# Nanobody variants against an antibiotic biosynthesis monooxygenase

Target, an antibiotic biosynthesis monooxygenase from a Euryarchaeota archaeon: MGPEAPHGPEQGHARRRRRVSYRRVKDPTEVVVIFKTHVRDGADTAEYNRASRHMHELIKEIPGFISIKGFTSEDGEEIDIVRFENETALEAWRMQPEHRRTQDRGRREFYDRYSVQACKVVRDYEWTLD

Starting nanobody, numbered sequentially along the chain: EVQLVESGGGVVQPGGSLRLSCAASGFTFSDFIMSWVRQAPGKGPEWVSAISTKGDLTYYADSVKGRFTISRDNSKNTLYLQMNSLRPEDTALYYCAKDRGDVWYLEYEISSQGTLVTVSS

Folding the sequences together gives this model.
């Protein structure tokens, strides 16, 4: 959904000259959630990964979910960056019954700490090498 | 200061109905997901139901689904629980609870004395 209109393919020209679109968010409704977790020593890692994959699939069913991407730092902290169209979509995820039930499980069985930040997107820029 | 005051509890026969109310003050009521939580004698707290900030999304514990209805009136800062087809196992102290504001999990806090519902013949 970039601002640059696609040019029709020209015969013989390399596709490497395409430019990444960028946009300015003028009426920010998008919510970005930064969910940081640390799995305690001795946790059942296979079961944690199975539960985590289930949550990542379930969140895709929330109306207004955009994307989720996970990262692991060198010290074992995991970071999920989750994008929603608006706060209503995040609210729906927070109220989702299976997600709600995993809160107790996460605290009881898996995590020794976590933090969450919900943010508004005020500017957005993408660049991609073709 | 956050205040939540429940009312509407009482003694009722099995199969009967009660409507609980919760008057809220000290915060912007319409900004928060609200829940009902109950605690039966000798048991830990049990989440009963939750309602979204606008009232358009509701969830229920399986034990009450189809019998209880949560609602809210944001213009009156009031949360409700309509309880129908009451059973003896619904006997409990009922609390309304404000979402703590966790941005990922629905988490609530109990800060009131609740209203007692007793279902007995």
């Amino acid at each position: 959904m970039g601002p640059e209109a696609p040019h029709g393919p020209e015969q013989g020209h390399a596709r490497r000259r395409r430019r990444v679109s960028y946009r300015r968010v003028k009426d920010p409704t998008e919510v970005v959630v930064i969910f940081k977790t640390h799995v305690r020593d001795g946790a059942d890692t296979a079961e944690y990964n199975r539960a985590s994959r289930h949550m990542h699939e379930l969140i895709k069913e929330i109306p207004g979910f955009i994307s989720i991407k996970g990262f692991t730092s060198e010290d074992g902290e995991e970071i999920d960056i989750v994008r929603f169209e608006n706060e209503t979509a995040l609210e729906a995820w927070r109220m989702q019954p299976e997600h709600r039930r995993t809160q107790d499980r996460g605290r009881r069985e898996f995590y020794d700490r976590y933090s969450v930040q919900a943010c508004k997107v005020v500017r957005d820029y993408e660049w991609t090498l073709d | 200061e956050v205040q939540l005051v429940e009312s509407g509890g009482g003694v009722v026969q099995p199969g009967g109905s009660l409507r609980l109310s919760c008057a809220a003050s000290g915060f912007t009521f319409s900004d928060f997901i609200m829940s009902w939580v109950r605690q039966a004698p000798g048991k830990g707290p049990e989440w009963v139901s939750a309602i979204s900030t606008k009232g358009d999304l509701t969830y229920y514990a399986d034990s009450v689904k189809g019998r209880f209805t949560i609602s809210r009136d944001n213009s009156k800062n009031t949360l409700y629980l309509q309880m129908n087809s009451l059973r003896p196992e619904d006997t409990a102290l009922y609390y309304c609870a404000k979402d703590r504001g966790d941005v990922w999990y629905l988490e609530y806090e109990i800060s009131s004395q609740g209203t007692l519902v007793t279902v007995s013949s």

All structures and all effects of mutations were inferred from computational predictions, and none was measured.

## Binder position 59 and target M95 to P97

The Y59R mutant was predicted to be a far weaker binder than the starting design. The binder's tyrosine, just past CDR2, had rested against target M95 and P97, and with arginine there the complex could not be modelled reliably. A flexible, charged side chain probably suited this nonpolar patch less than a ring did. Y59 was kept.

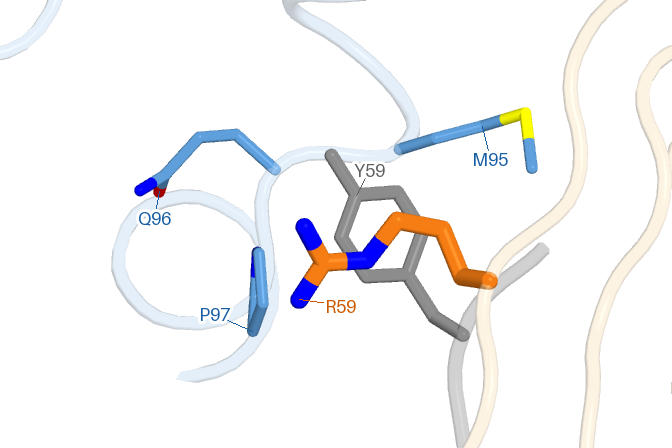
Y59R beside target M95, Q96 and P97, with the old side chain in gray, the new one in orange and target residues in blue. Dashes in these pictures mark polar contacts in a single prediction; the text counts only contacts that most of the models share.

## The binder loops around target E91 and R94

In the D102N + V103P mutant, the binder's predicted hold on the target was far stronger, and this became the best design so far. Both positions lay in CDR3. N102 kept the backbone hydrogen bond to target R94, while P103 still touched target V116 and A118 but no longer Q117. Nearby, binder W104 traded target L90 for Q103, and binder Y105 gained target R100 while losing R94 and Y114. Proline may have stiffened the loop, but this mutant could not separate that effect from the removal of a charge.

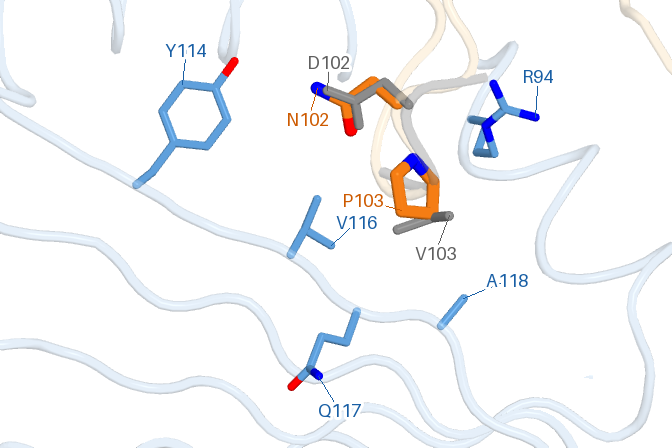
D102N + V103P with target R94, Y114, V116, Q117 and A118.

Following T53Y + G101D, the modelled complex was less stable, and neither mutation was kept. In CDR2, Y53 retained the packing and backbone hydrogen bond with target E91, but exchanged threonine's other hydrogen bond to E91 for one to target R94. Binder position 101 only grazed R94 before and after. Either the lost bond or the replacement of a flexible glycine could have been responsible.

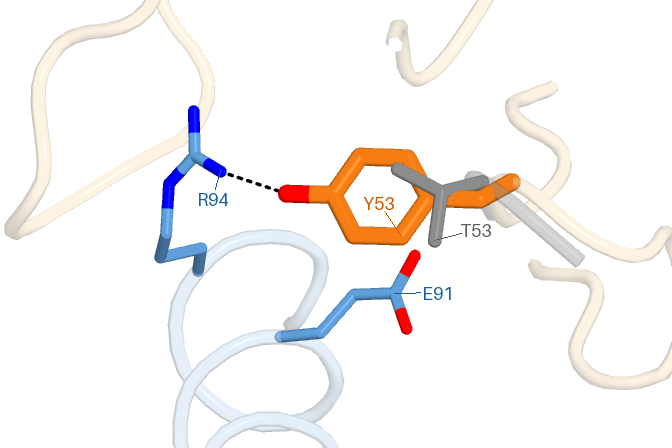
T53Y next to target E91 and R94.

## CDR3 and the pocket between the target's strands and helices

The W104V mutant was computed to bind far more weakly than the best design so far. The binder's tryptophan had reached V33, F35, V82, F84 and V116 on the target's strands and W93, H99 and Q103 on its helices, with a hydrogen bond to H99. Valine touched only V33 and V116, which probably left most of this largely hydrophobic pocket empty.

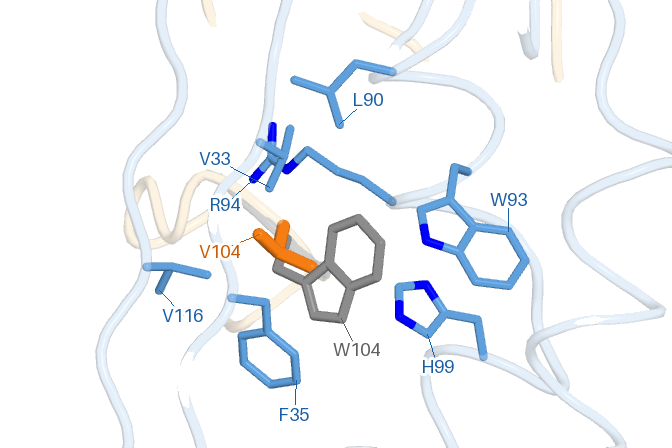
W104V among target V33, F35, L90, W93, R94, H99 and V116.

With W104I, the binder's expected grip was far weaker. Isoleucine reached target F35 and W93 as well as V33 and V116, but lacked tryptophan's other contacts and its hydrogen bond. Hydrophobic character alone seemed insufficient without the breadth of the indole ring, and W104 stayed.

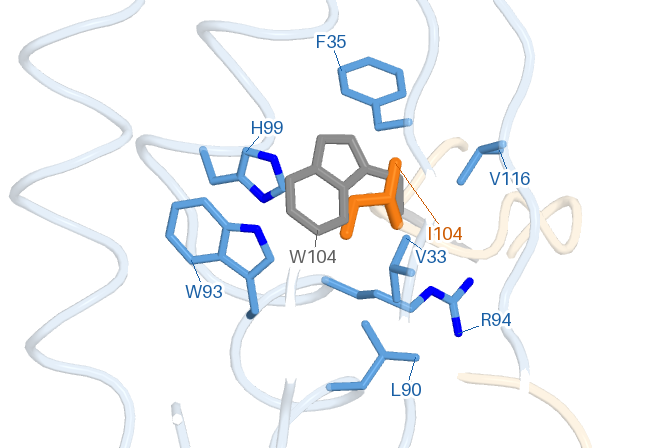
W104I among target V33, F35, L90, W93, R94, H99 and V116.

After N102D, the complex was predicted to be far less stable, so N102 was retained. This mutation restored the starting aspartate while leaving P103 in place, which showed that asparagine mattered in its own right. The backbone hydrogen bond to target R94 survived, and only the contact between binder Y105 and target R100 disappeared. The contacts did not explain so large a drop, though a charge may be costlier than an amide to draw out of water.

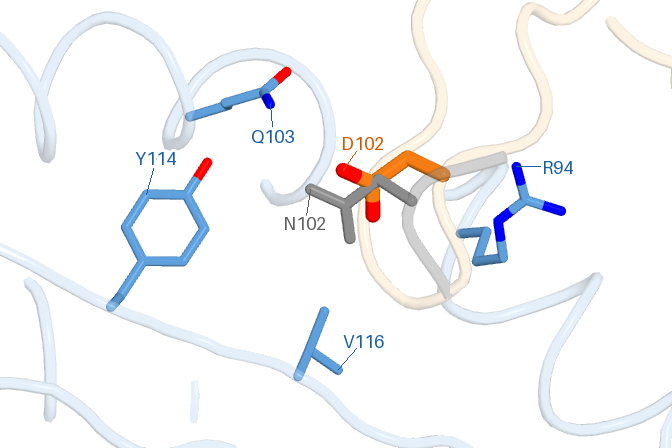
N102D with target R94, Q103, Y114 and V116.

The Y59M + W104H mutant was modelled as a far weaker binder than the best design so far and was dropped. Of the tyrosine's target partners, M95, Q96 and P97, methionine kept only M95. H104 made no consistent contact, and binder W47, S52 and L57 also lost contacts, although L57 picked up target T88. The smaller, more polar histidine plausibly failed to anchor the loop, but either mutation could have contributed.

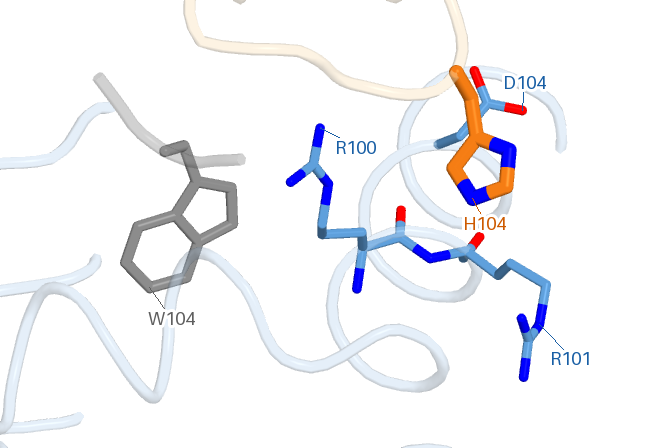
W104H near target R100, R101 and D104, with the old binder superimposed on the new pose.

In the D99P + N102D mutant, the predicted hold was far weaker, and the pair was discarded. No dependable binding arrangement emerged. Binder D99 had formed a salt bridge with target R94, which proline could not supply. However, N102D had been very damaging alone, so the cost of D99P remained unknown.

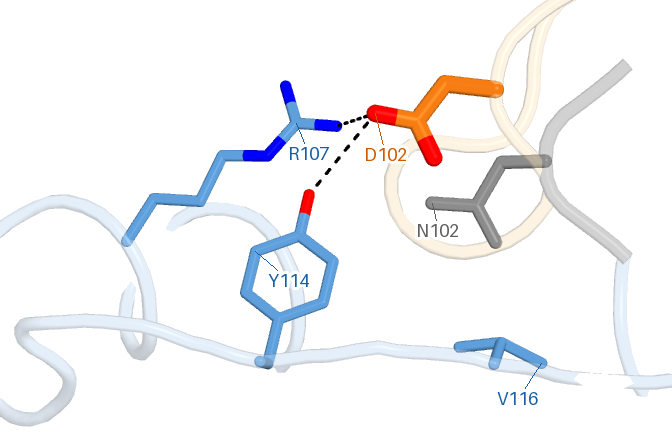
N102D from the double mutant, with target R107, Y114 and V116.

Following N102Y + Y105H, the computed complex was far less stable, and both mutations were set aside. Binder N102 had bonded to target R94 through the backbone, and Y105 had lain against target R100 and Q103. The mutant's placement was too uncertain to read new contacts. Added bulk at 102 and a smaller ring at 105 were both possible causes.

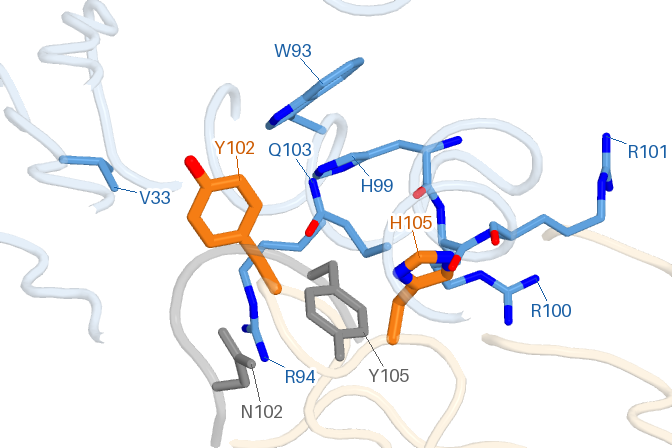
N102Y + Y105H overlaid on the earlier design's pose, with target V33, W93, R94, H99, R100, R101 and Q103.

## CDR2 and target T88

The D56E mutant was predicted to bind more strongly than the best design so far and replaced it. The binder's aspartate had made no lasting contact, whereas glutamate just brushed target T88. Binder L57 meanwhile lost its contact with target M95. The extra methylene may have brought the carboxylate within reach of the helix, although so faint a contact was a thin explanation.

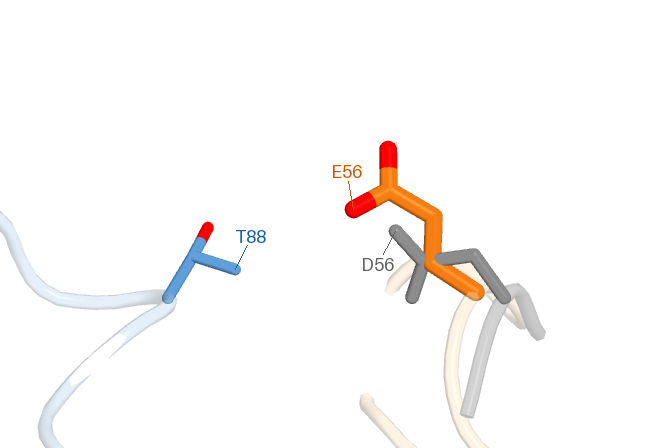
D56E beside target T88.

## CDR3 along target R94, R100 and Y114

With N102D made in the E56 background, the binder's modelled hold was weaker. Like asparagine in this design, aspartate made the backbone hydrogen bond to target R94 and a hydrogen bond to target Y114, but binder W104 lost touch with target Q103. Because the two side chains are nearly the same size, the result again suggested a preference for the neutral amide, which was kept.

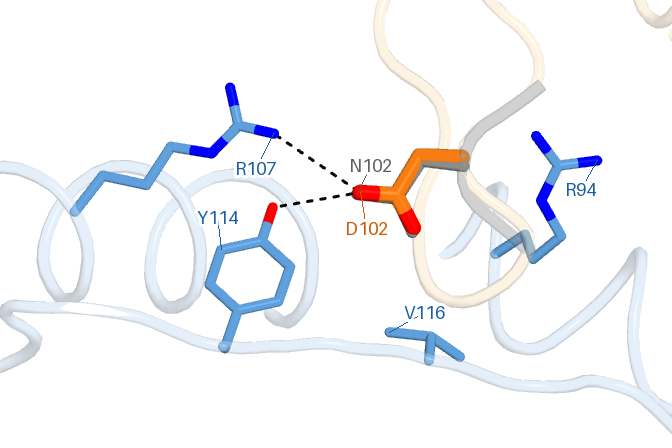
N102D with target R94, R107, Y114 and V116.

After L106I, the complex was expected to be less stable, and leucine stayed. The main-chain hydrogen bond with target R94 persisted, but the packing moved from target R100 to R94 and M95. Target Y114 bonded to binder Y105 and E107 in place of N102, and binder L57 regained target M95. Isoleucine branches closer to the backbone and may have nudged the loop into a poorer fit despite the new contacts.

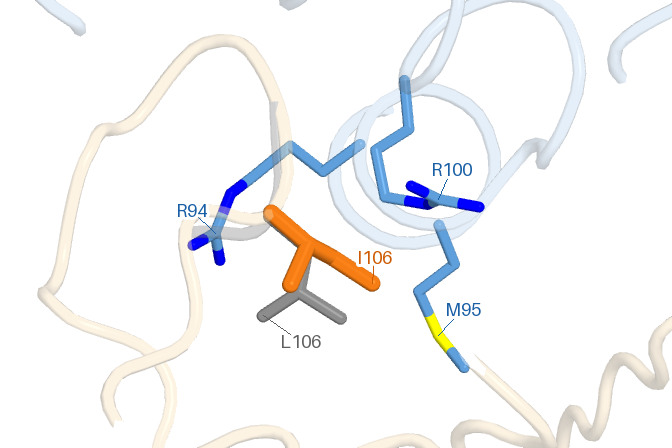
L106I against target R94, M95 and R100.

The Y108V mutant was computed to be a stronger binder and became the best design so far. The tyrosine had no regular target partner, and valine only skimmed target R100. Other changes appeared around CDR2: binder E56 gained a hydrogen bond to target T88, binder L57 met target T88 and E91, and binder S52 and Y59 left target M95. The benefit was probably indirect, with the smaller side chain letting the nanobody settle differently.

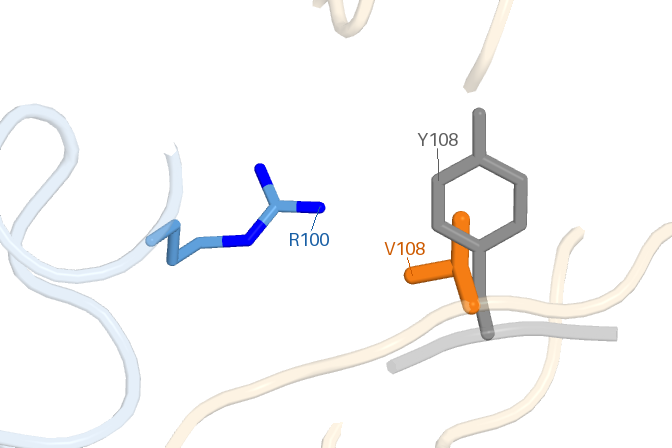
Y108V near target R100.

## The aromatic residues of CDR3 and their neighbors

In the W104F mutant, the binder's predicted hold was far weaker. Phenylalanine kept target V33, F35, V82, W93, H99 and V116, but lost Q103 and the hydrogen bond to H99. A new bond from binder Y105 to target Y114 did not compensate. An aromatic ring was apparently not enough without tryptophan's size or its polar NH.

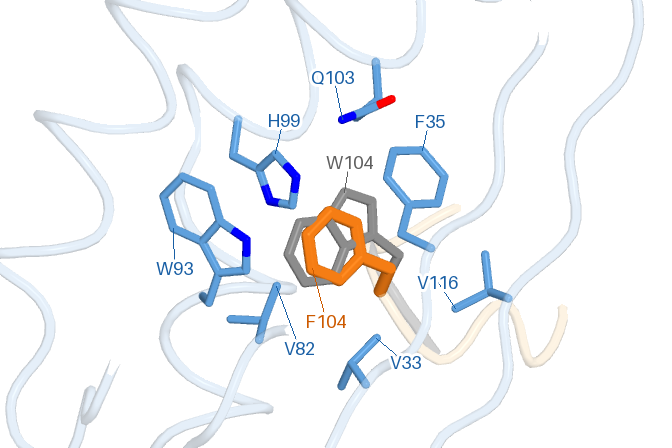
W104F among target V33, F35, V82, W93, H99, Q103 and V116.

Following W104Y, the modelled complex was less stable, and tryptophan was again retained. Tyrosine kept and lost the same contacts as phenylalanine, and binder Y105 again bonded to target Y114, but Y104 added a hydrogen bond to target W93. That bond may explain why the penalty was milder than for phenylalanine.

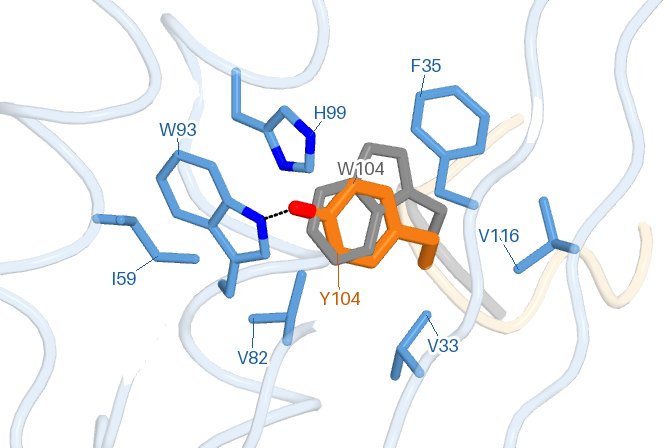
W104Y among target V33, F35, I59, V82, W93, H99 and V116.

The Y105P mutant was predicted to bind far more weakly than the best design so far and was not kept. The binder's tyrosine had leaned on target R100 and Q103 and hydrogen-bonded to target R107, while the proline version gave no trustworthy pose. Proline removes the ring, the hydroxyl and the backbone NH, and it may also have distorted the loop next to binder W104.

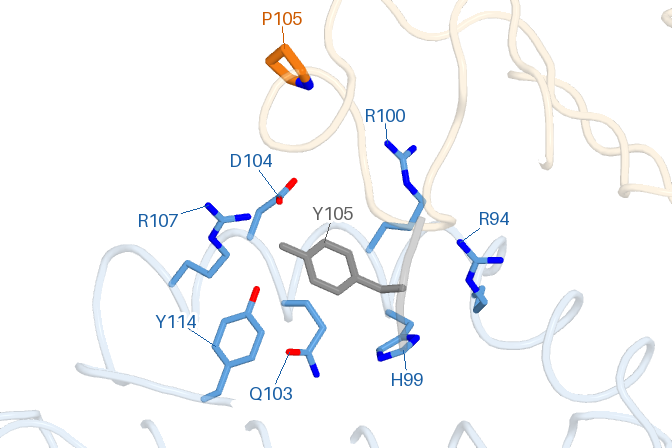
Y105P overlaid on the earlier design's pose, with target R94, H99, R100, Q103, D104, R107 and Y114.

With N102E, the computed hold on the target was far weaker, so asparagine remained. It had linked the binder to target R94 and Y114, whereas the glutamate mutant could not be placed with confidence. As with aspartate, the negative charge seemed unwelcome despite the nearby arginine, and the extra length may have added to the cost.

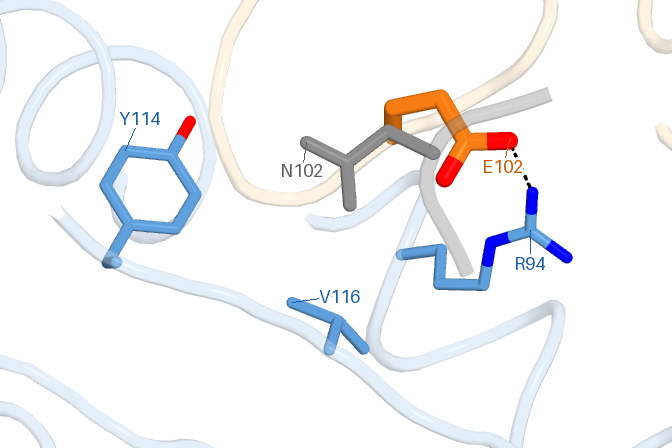
N102E with target R94, Y114 and V116.

## The whole interface

The best design of the series carried D56E + D102N + V103P + Y108V. It was predicted to bind far more strongly than the start, and its interface was modelled with confidence.

Its sequence: EVQLVESGGGVVQPGGSLRLSCAASGFTFSDFIMSWVRQAPGKGPEWVSAISTKGELTYYADSVKGRFTISRDNSKNTLYLQMNSLRPEDTALYYCAKDRGNPWYLEVEISSQGTLVTVSS

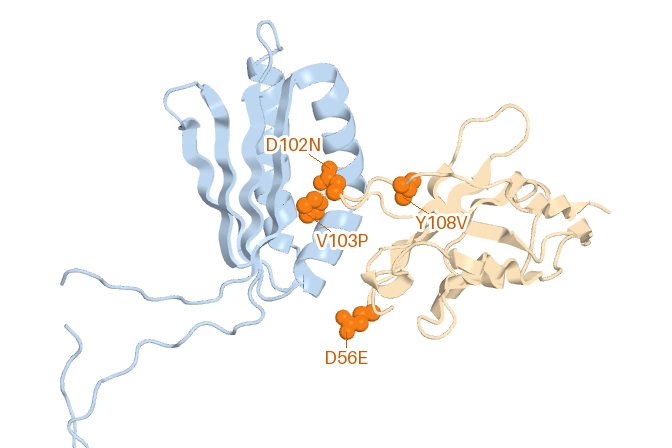
The whole final complex, with the target in pale blue, the binder in pale orange and side chains that differ from the start as orange spheres.

The predictions favored a binder anchored by W104, which filled the pocket between the target's strands and helices and hydrogen-bonded to target H99. Around it they favored a neutral asparagine at 102 facing target R94 and Y114, and Y105 and L106 against target R100. Binder P103 accompanied a large gain but was never tested alone. Binder D99 and E107 formed salt bridges with target R94 and R107, respectively, though their contributions were not isolated either.

Away from the pocket, the models preferred binder Y59 against target P97, a glutamate at 56 long enough to reach target T88, and valine over tyrosine at 108. They argued against smaller side chains at binder position 104, acids at 102, proline at 105, isoleucine at 106 and arginine at 59.